# Recognition of a DUF3307 protein by an antibody Fv

The target is a DUF3307 domain-containing protein from Bacillota. Its binding site consists of two mainly helical stretches and their adjoining loops, where arginines and lysines lie among amide, aliphatic and aromatic side chains.

Target sequence: MSNFDILLLAHLVGDYLFQTNWMAVNKVRQWLPLITHSMVYTLTVWVISFLGFHGLPWRACILIFICHIFLDRRNFVFFWSKHVMGLKNGEPSWLHTIADQTFHIIVLALALLV

Starting Fv: VH: QVQLVQSGAEVKKPGASVKVSCKASGYTLTNAEINWMRQAPGQGLEWMGWIIPGSGNTTYADKFQGRVTFTLDTSISTAYMELSRLRSDDTAVYYCARIPIYGDYYYPPDQIWGQGTLVTVSS VL: DVVMTQSPLSLPVTLGQPASISCRSSQSKLDIFDSLFLHWYLQKPGQSPQLLIYLLDDRASGVPDRFSGSGSGTDFTLKISRVEAEDVGVYYCMQELDDTDTFGQGTKLEIK

Modelled complex:
């Protein structure tokens, strides 16, 4: 199992299995739930990386934390979905969710390079 | 078929409190944001704040901080706005609006508004 | 606090002619993604407000394509390419910023 495979599992654990309903519904407009979720996520990723391949350096953890806040603060992903992917004048789509998850996975790949 | 139904018109004296209800039919209140607005006669819309069911977290516009309280009863799918220490300039139509949250994002196009509740404050 | 300033406040228009309503935000911070969270509402006489345009330029369900939104930075515009009788009412811009919402003062559109 590659280091990236371990980080992908960590992403799923941190973003889905450890996201409480309080975090999920409240992080949309509020900074405290957003930061709390991002801390839980980053800690989860670090712990699983430590168990899997001796951990991520602090630089990678900071990258993951800051980028997770940035991506989960909806503004950028909405911009990308609307202006690059052309998702407009419609109902919510699974493509928005996949776009969001793709950016998170890219951050994990970058974290392995720092 | 989805509606927000608000309580009926009320007449209050200065210094009293009013509690307006907003009942969702066809939905639970969960995974949404409930916003409250008001509109004085002949005036524009004014945002009062919001509440998120489940957590009970609220934000109040600065103008109303300390006088307004949002509450909810999820068992009957009803949100409440209570405004205390009423003044004559609190005479307005009060609106609730429900804006759904799908997964982790807020989706304005599926919002629904209540019919409005006239609150009259006179001596 | 954010203040949303609409212009004009009263807009008499001849049927079939175009109309344009502007809205300006007083926000002091510039985040290019924040300008996306600008919405337009129409309140027809005797009705609750209804969403027309969301996220700057996306039309709500059932809104005719003669309505369009645009803008950037702090300046936003709602355009009606050809005004019809059913368009009478008061138009509001509304900006979401962080956890607060701010309405403009409204623009009353009338048929002259």
């Amino acid at each position: 199992m590659s280091n990236f495979d371990i980080l992908l599992l960590a992403h799923l654990v941190g973003d889905y299995l450890f996201q409480t309903n309080w975090m999920a519904v409240n992080k949309v407009r509020q900074w405290l739930p957003l930061i709390t979720h991002s801390m839980v996520y980053t800690l989860t990723v670090w712990v699983i990386s430590f168990l899997g391949f001796h951990g991520l350096p602090w630089r990678a953890c900071i990258l993951i934390f800051i980028c997770h806040i940035f991506l989960d603060r909806r503004n950028f992903v909405f911009f990308w979905s609307k202006h690059v992917m052309g998702l407009k004048n419609g109902e919510p789509s699974w493509l928005h969710t996949i776009a969001d998850q793709t950016f998170h996975i890219i951050v994990l790949a970058l974290a392995l390079l720092v | 078929q989805v509606q927000l139904v608000q309580s009926g018109a009320e007449v209050k004296k200065p210094g009293a409190s009013v509690k307006v209800s907003c009942k969702a039919s066809g939905y639970t209140l969960t995974n949404a944001e409930i916003n409250w607005m008001r509109q004085a006669p002949g005036q524009g819309l004014e945002w009062m704040g919001w509440i998120i069911p489940g957590s009970g977290n609220t934000t109040y516009a600065d103008k109303f901080q300390g006088r307004v309280t949002f509450t909810l009863d999820t068992s009957i799918s009803t949100a409440y706005m209570e405004l205390s220490r009423l003044r004559s300039d609190d005479t307005a139509v009060y609106y609730c609006a429900r804006i759904p949250i799908y997964g982790d994002y807020y989706y304005p196009p599926d919002q629904i508004w209540g019919q409005g509740t006239l609150v009259t404050v006179s001596s | 606090d954010v203040v949303m300033t609409q212009s004009p406040l009263s807009l008499p228009v001849t049927l079939g002619q175009p109309a344009s309503i502007s809205c300006r935000s007083s926000q002091s911070k510039l985040d290019i993604f924040d300008s996306l969270f600008l919405h337009w509402y129409l309140q027809k006489p005797g009705q609750s407000p209804q969403l027309l345009i969301y996220l700057l330029d996306d039309r709500a369900s059932g809104v005719p394509d003669r309505f369009s939104g645009s803008g950037s930075g702090t300046d936003f515009t709602l355009k009606i390419s050809r005004v019809e009788a059913e368009d009478v009412g008061v138009y509001y811009c509304m900006q979401e910023l962080d956890d607060t919402d701010t309405f403009g003062q409204g623009t009353k559109l009338e048929i002259k």

Binder residues are marked HC (heavy chain) or LC (light chain), and unmarked residues belong to the target. Numbering is sequential along each chain. The structures and binding effects described here, however plausible, are computed predictions rather than measurements. Each candidate is made from the current lead, initially the starting Fv.

## Salt bridges and aromatic packing across the loops

In the HC Y105R/LC D34F variant, the binder's predicted hold on the target is about unchanged. HC Y105, in CDR-H3, rests against F78 and H96, whereas arginine only grazes V28, S93 and H96. In CDR-L1, phenylalanine gives up the aspartate's salt bridge to R73 and hydrogen bond to N75 without finding a steady partner. LC D31 picks up a bond to N75, which may compensate. Neither change is kept.

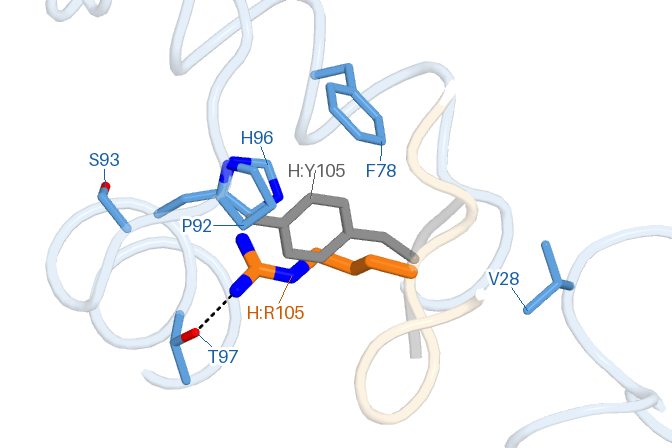
HC Y105R is shown near V28, F78, S93 and H96, with the old side chain gray, the new one orange and target residues blue. Dashes in these pictures mark polar contacts in a single prediction; some don't hold up in repeat predictions, and the text doesn't count them.

The predicted effect of LC D58T/LC D98P is weaker binding. In the lead, LC D58 of CDR-L2 pairs with K82 and lies against K88, while LC D98 of CDR-L3 pairs with R73. The candidate cannot be placed reliably on the target. Lost charge pairing or a loop constrained by proline could be responsible, and the lead stands.

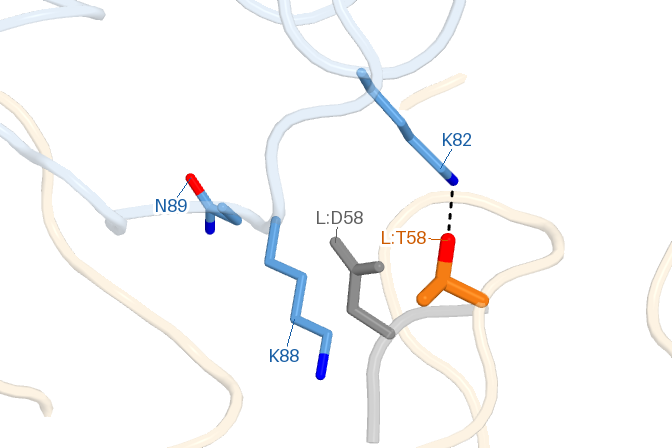
LC D58T is shown with target K82, K88 and N89.

Against the current lead, HC N57R/LC D58S is expected to lose on binding by a wide margin. HC N57, in CDR-H2, hydrogen-bonds to N26 and Q30. Arginine adds bulk and positive charge at an already basic site, while serine removes the LC D58 charge facing K82. Either could hurt, but the discarded candidate has no dependable structure to consult.

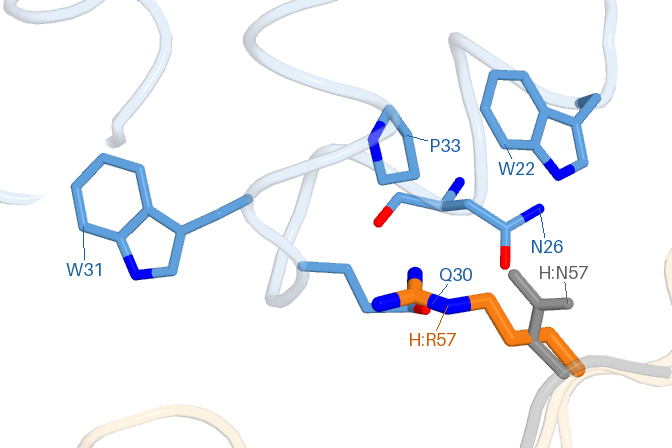
HC N57R, laid onto the earlier design's pose, is shown near target N26, Q30 and W31.

For binding to the target, HC E33Q/LC F33N is predicted to be very harmful. HC E33 of CDR-H1 forms a salt bridge with R29, and LC F33 of CDR-L1 nestles against N75, F76 and F79. Amides supply neither the charge nor the broad nonpolar face, a plausible explanation, although the new arrangement is uncertain. Both changes are dropped.

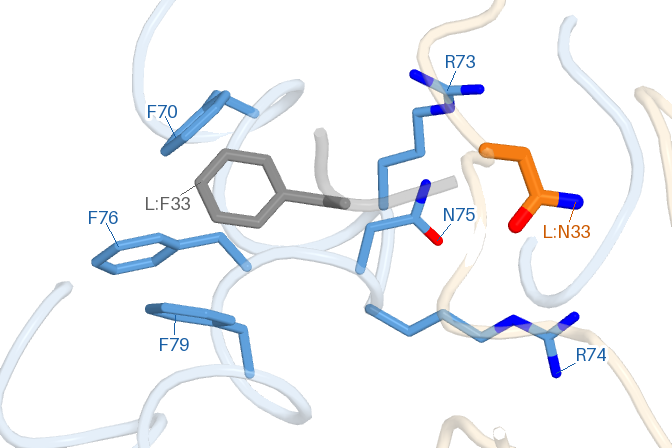
LC F33N, superimposed on the earlier design's pose, is shown near target N75, F76 and F79.

The prediction for LC D34Q/LC T100I is roughly affinity-neutral. Glutamine preserves the hydrogen bond to N75 but not the salt bridge to R73, again suggesting that this aspartate's charge is dispensable. In CDR-L3, isoleucine loses the threonine's faint touch on R29. Elsewhere, R29 gains a salt bridge with LC E96 and loses packing against HC E33. The lead stays the same.

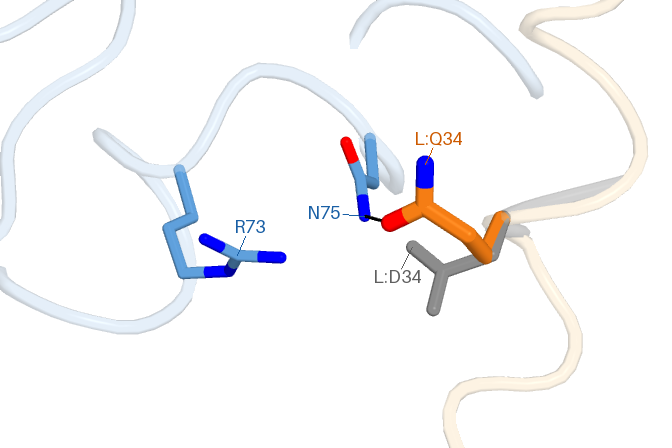
LC D34Q is shown with target R73 and N75.

In the HC E33A/HC Y105R variant, the modelled hold on the target is weaker. The changes remove an acid paired with R29 and a ring lying against F78 and H96, and no trustworthy pose emerges. Because HC Y105R was tolerated in another pairing, suspicion falls on the loss of HC E33, though it is not tested alone. The candidate is set aside.

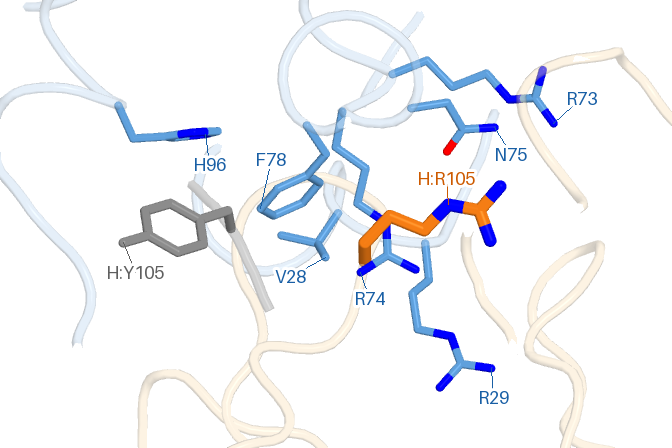
HC Y105R, laid onto the earlier design's pose, is shown near target V28, R74, F78 and H96.

## The light chain around R29, R73 and R74

The expected effect of LC D99A is weaker binding. This CDR-L3 aspartate only brushes R29, and the candidate's placement is unclear, so direct contacts do not explain the loss. The aspartate, which is retained, may support the loop's shape or its attraction to a basic surface.

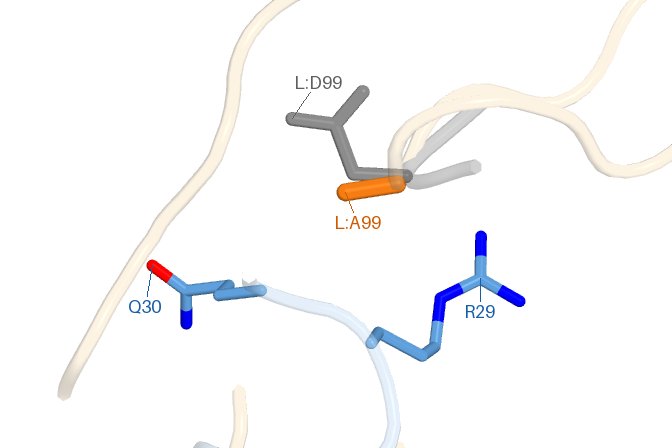
LC D99A is shown with target R29 and Q30.

Compared with the current lead, LC F37Y/LC R59Q is predicted to lose on binding. LC F37 of CDR-L1 sits against R74, N75 and F78, and LC R59 of CDR-L2 bonds through its backbone to N89. An added hydroxyl might fit poorly where the ring packs, but without a reliable pose or separate changes, the cause remains open. Neither is adopted.

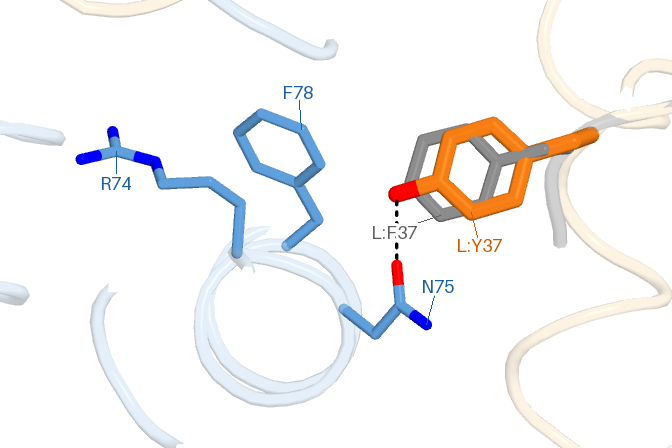
LC F37Y is shown with target R74, N75 and F78.

For binding, HC L29F/LC E96G is computed to be harmful. HC L29 of CDR-H1 has no steady target contact, whereas LC E96 of CDR-L3 pairs with R74. Glycine removes that charge and may loosen its loop, while phenylalanine could disturb CDR-H1 from within. The bound geometry is uncertain, and the starting Fv remains the lead.

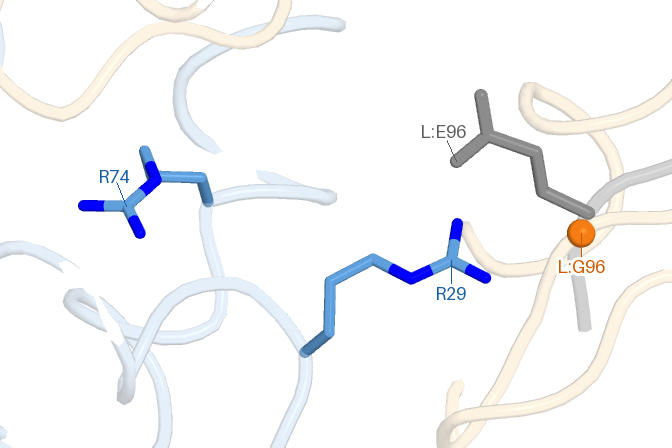
LC E96G is shown with target R29 and R74.

The prediction for LC D98Y is affinity-enhancing. Where aspartate offers a salt bridge to R73, tyrosine spreads across V28, R29, Q30, W31 and R73. It also hydrogen-bonds to the backbone of K27 and Q30, and its own backbone bonds to R29. A large ring with a polar tip apparently suits this mixed surface well enough to outweigh the lost salt bridge and some contacts lost elsewhere. This candidate becomes the current lead.

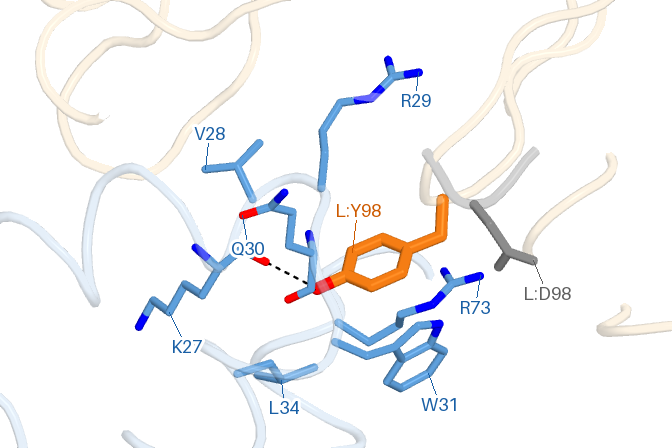
LC D98Y is shown with target K27, V28, R29, Q30, W31 and R73.

## Loops facing the stretch from N21 to W31

In the HC S55G/LC D31I variant, the expected hold on the target is about the same. HC S55 of CDR-H2 loses its hydrogen bond to N26, and LC D31 of CDR-L1 loses its bond to N75. Neither replacement makes steady contact. Such bonds may bring little net benefit when water can satisfy the same groups. The changes are not carried forward.

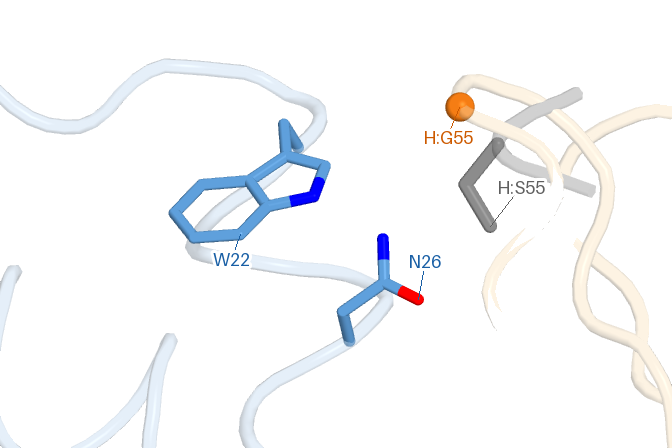
HC S55G is shown with target W22 and N26.

The predicted effect of HC G54N/LC R59S is stronger binding. In CDR-H2, glycine makes no steady contact, but asparagine reaches V25 and hydrogen-bonds to N26. HC I101 also gains packing against V28, while HC Y105 and HC Y107 lose theirs against P92. LC position 59 has no lasting contact in either the lead or the candidate, so the asparagine is the more apparent contributor, though it is not isolated. Both changes enter the lead.

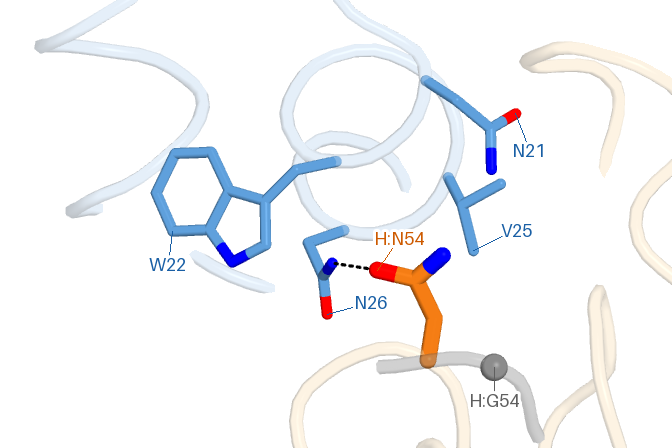
HC G54N is shown with target N21, W22, V25 and N26.

Against this lead, HC I101V is expected to lose on binding. The CDR-H3 isoleucine spans V25 and V28, whereas valine, one carbon smaller, reaches only V28. Neighbouring contacts also lapse, including HC D104 with A24 and HC Y106 with R29. The longer side chain seems to seat the loop on this nonpolar patch, and it stays.

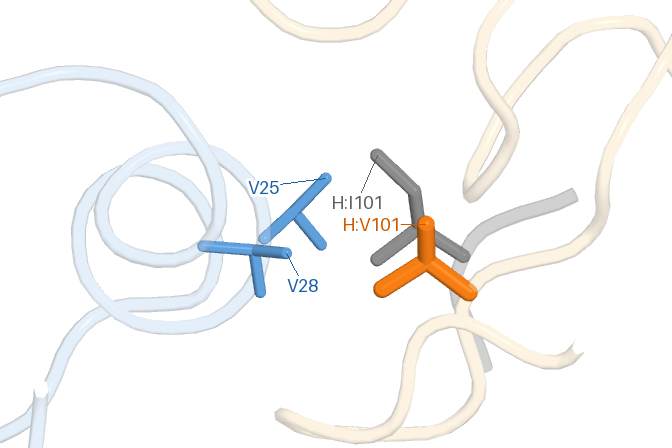
HC I101V is shown with target V25 and V28.

For binding to the target, the reversion LC Y98D is predicted to be very harmful. Aspartate recovers the R73 salt bridge but surrenders the tyrosine's hydrogen bonds and its packing from V28 to W31 and against L34. Charge pairing appears to be a poor substitute for that fit, and the lead keeps tyrosine.

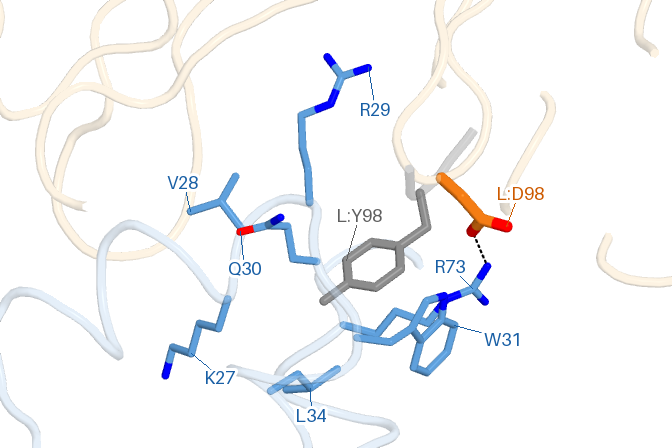
LC Y98D is shown with target K27 through W31, L34 and R73.

The prediction for HC A32S/HC N57S is affinity-enhancing. HC position 32, in CDR-H1, makes no steady contact with either side chain. Serine at HC position 57 keeps the hydrogen bond to Q30 while shedding the asparagine's packing there. Nearby, HC N31 settles against V25 and HC I52 against R29, so the benefit may come indirectly from how the loops sit. The pair is carried forward, with neither change credited alone.

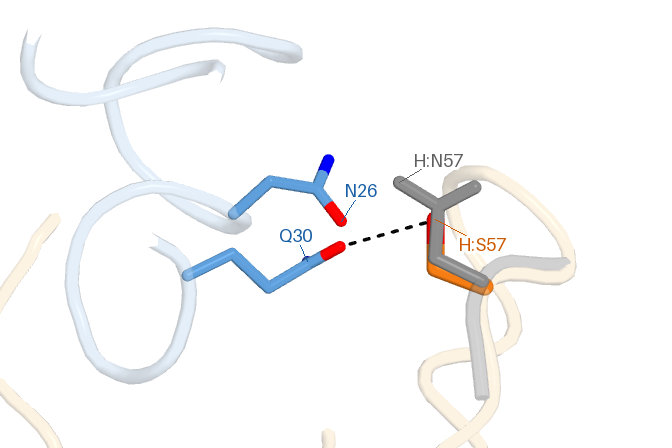
HC N57S is shown with target N26 and Q30.

In the HC D104H/LC D99E variant, the modelled hold on the target is much weaker. HC D104 of CDR-H3 lies against A24 and forms a salt bridge with K27, whereas histidine only skims K27 and other nearby residues. HC N31 also loses N21 and V25, and HC N54 its bond to N26. The light-chain glutamate gains packing against W31. Loss of the K27 pairing is a plausible cause, but lengthening the acid at LC position 99 may contribute. The candidate is rejected.

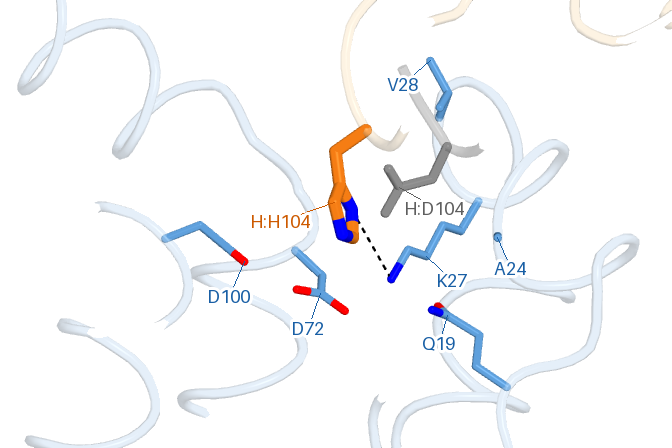
HC D104H is shown with target A24, K27, V28 and D100.

## The assembled interface

The best design combines HC A32S/HC G54N/HC N57S with LC R59S/LC D98Y. It is predicted to bind far better than the starting Fv, and its interface is modelled with confidence.

Final Fv: VH: QVQLVQSGAEVKKPGASVKVSCKASGYTLTNSEINWMRQAPGQGLEWMGWIIPNSGSTTYADKFQGRVTFTLDTSISTAYMELSRLRSDDTAVYYCARIPIYGDYYYPPDQIWGQGTLVTVSS VL: DVVMTQSPLSLPVTLGQPASISCRSSQSKLDIFDSLFLHWYLQKPGQSPQLLIYLLDDSASGVPDRFSGSGSGTDFTLKISRVEAEDVGVYYCMQELYDTDTFGQGTKLEIK

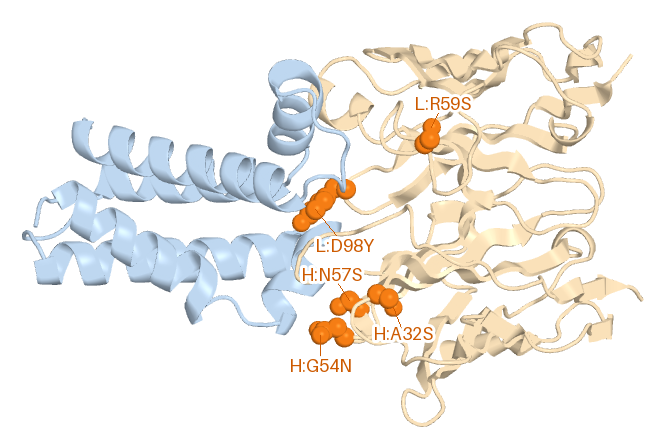
The final complex is shown with the target pale blue, the binder pale orange and the side chains that differ from the start as orange spheres.

The predictions favor close coverage of the target from V25 to W31. The clearest preferences, each isolated by a single change, are tyrosine over aspartate at LC 98, isoleucine over valine at HC 101, and aspartate over alanine at LC 99. Paired changes also support small polar residues, with asparagine at HC 54 and serine at HC 32 and HC 57.

Around this core, the models favor acids opposite basic residues: HC E33 and LC E96 at R29, HC D104 at K27, and LC D58 at K82. They also favor keeping the rings of LC F33 and LC F37 against the surface from N75 to F79. These preferences rest on paired changes and are less certain, while LC D31, LC D34, HC S55 and HC Y105 appear more tolerant. On the predicted evidence, a binder should avoid trimming its central packing, stripping those favored acids or putting a bulky cation at HC 57. It should also avoid keeping a salt bridge at LC 98 where an aromatic ring fits better.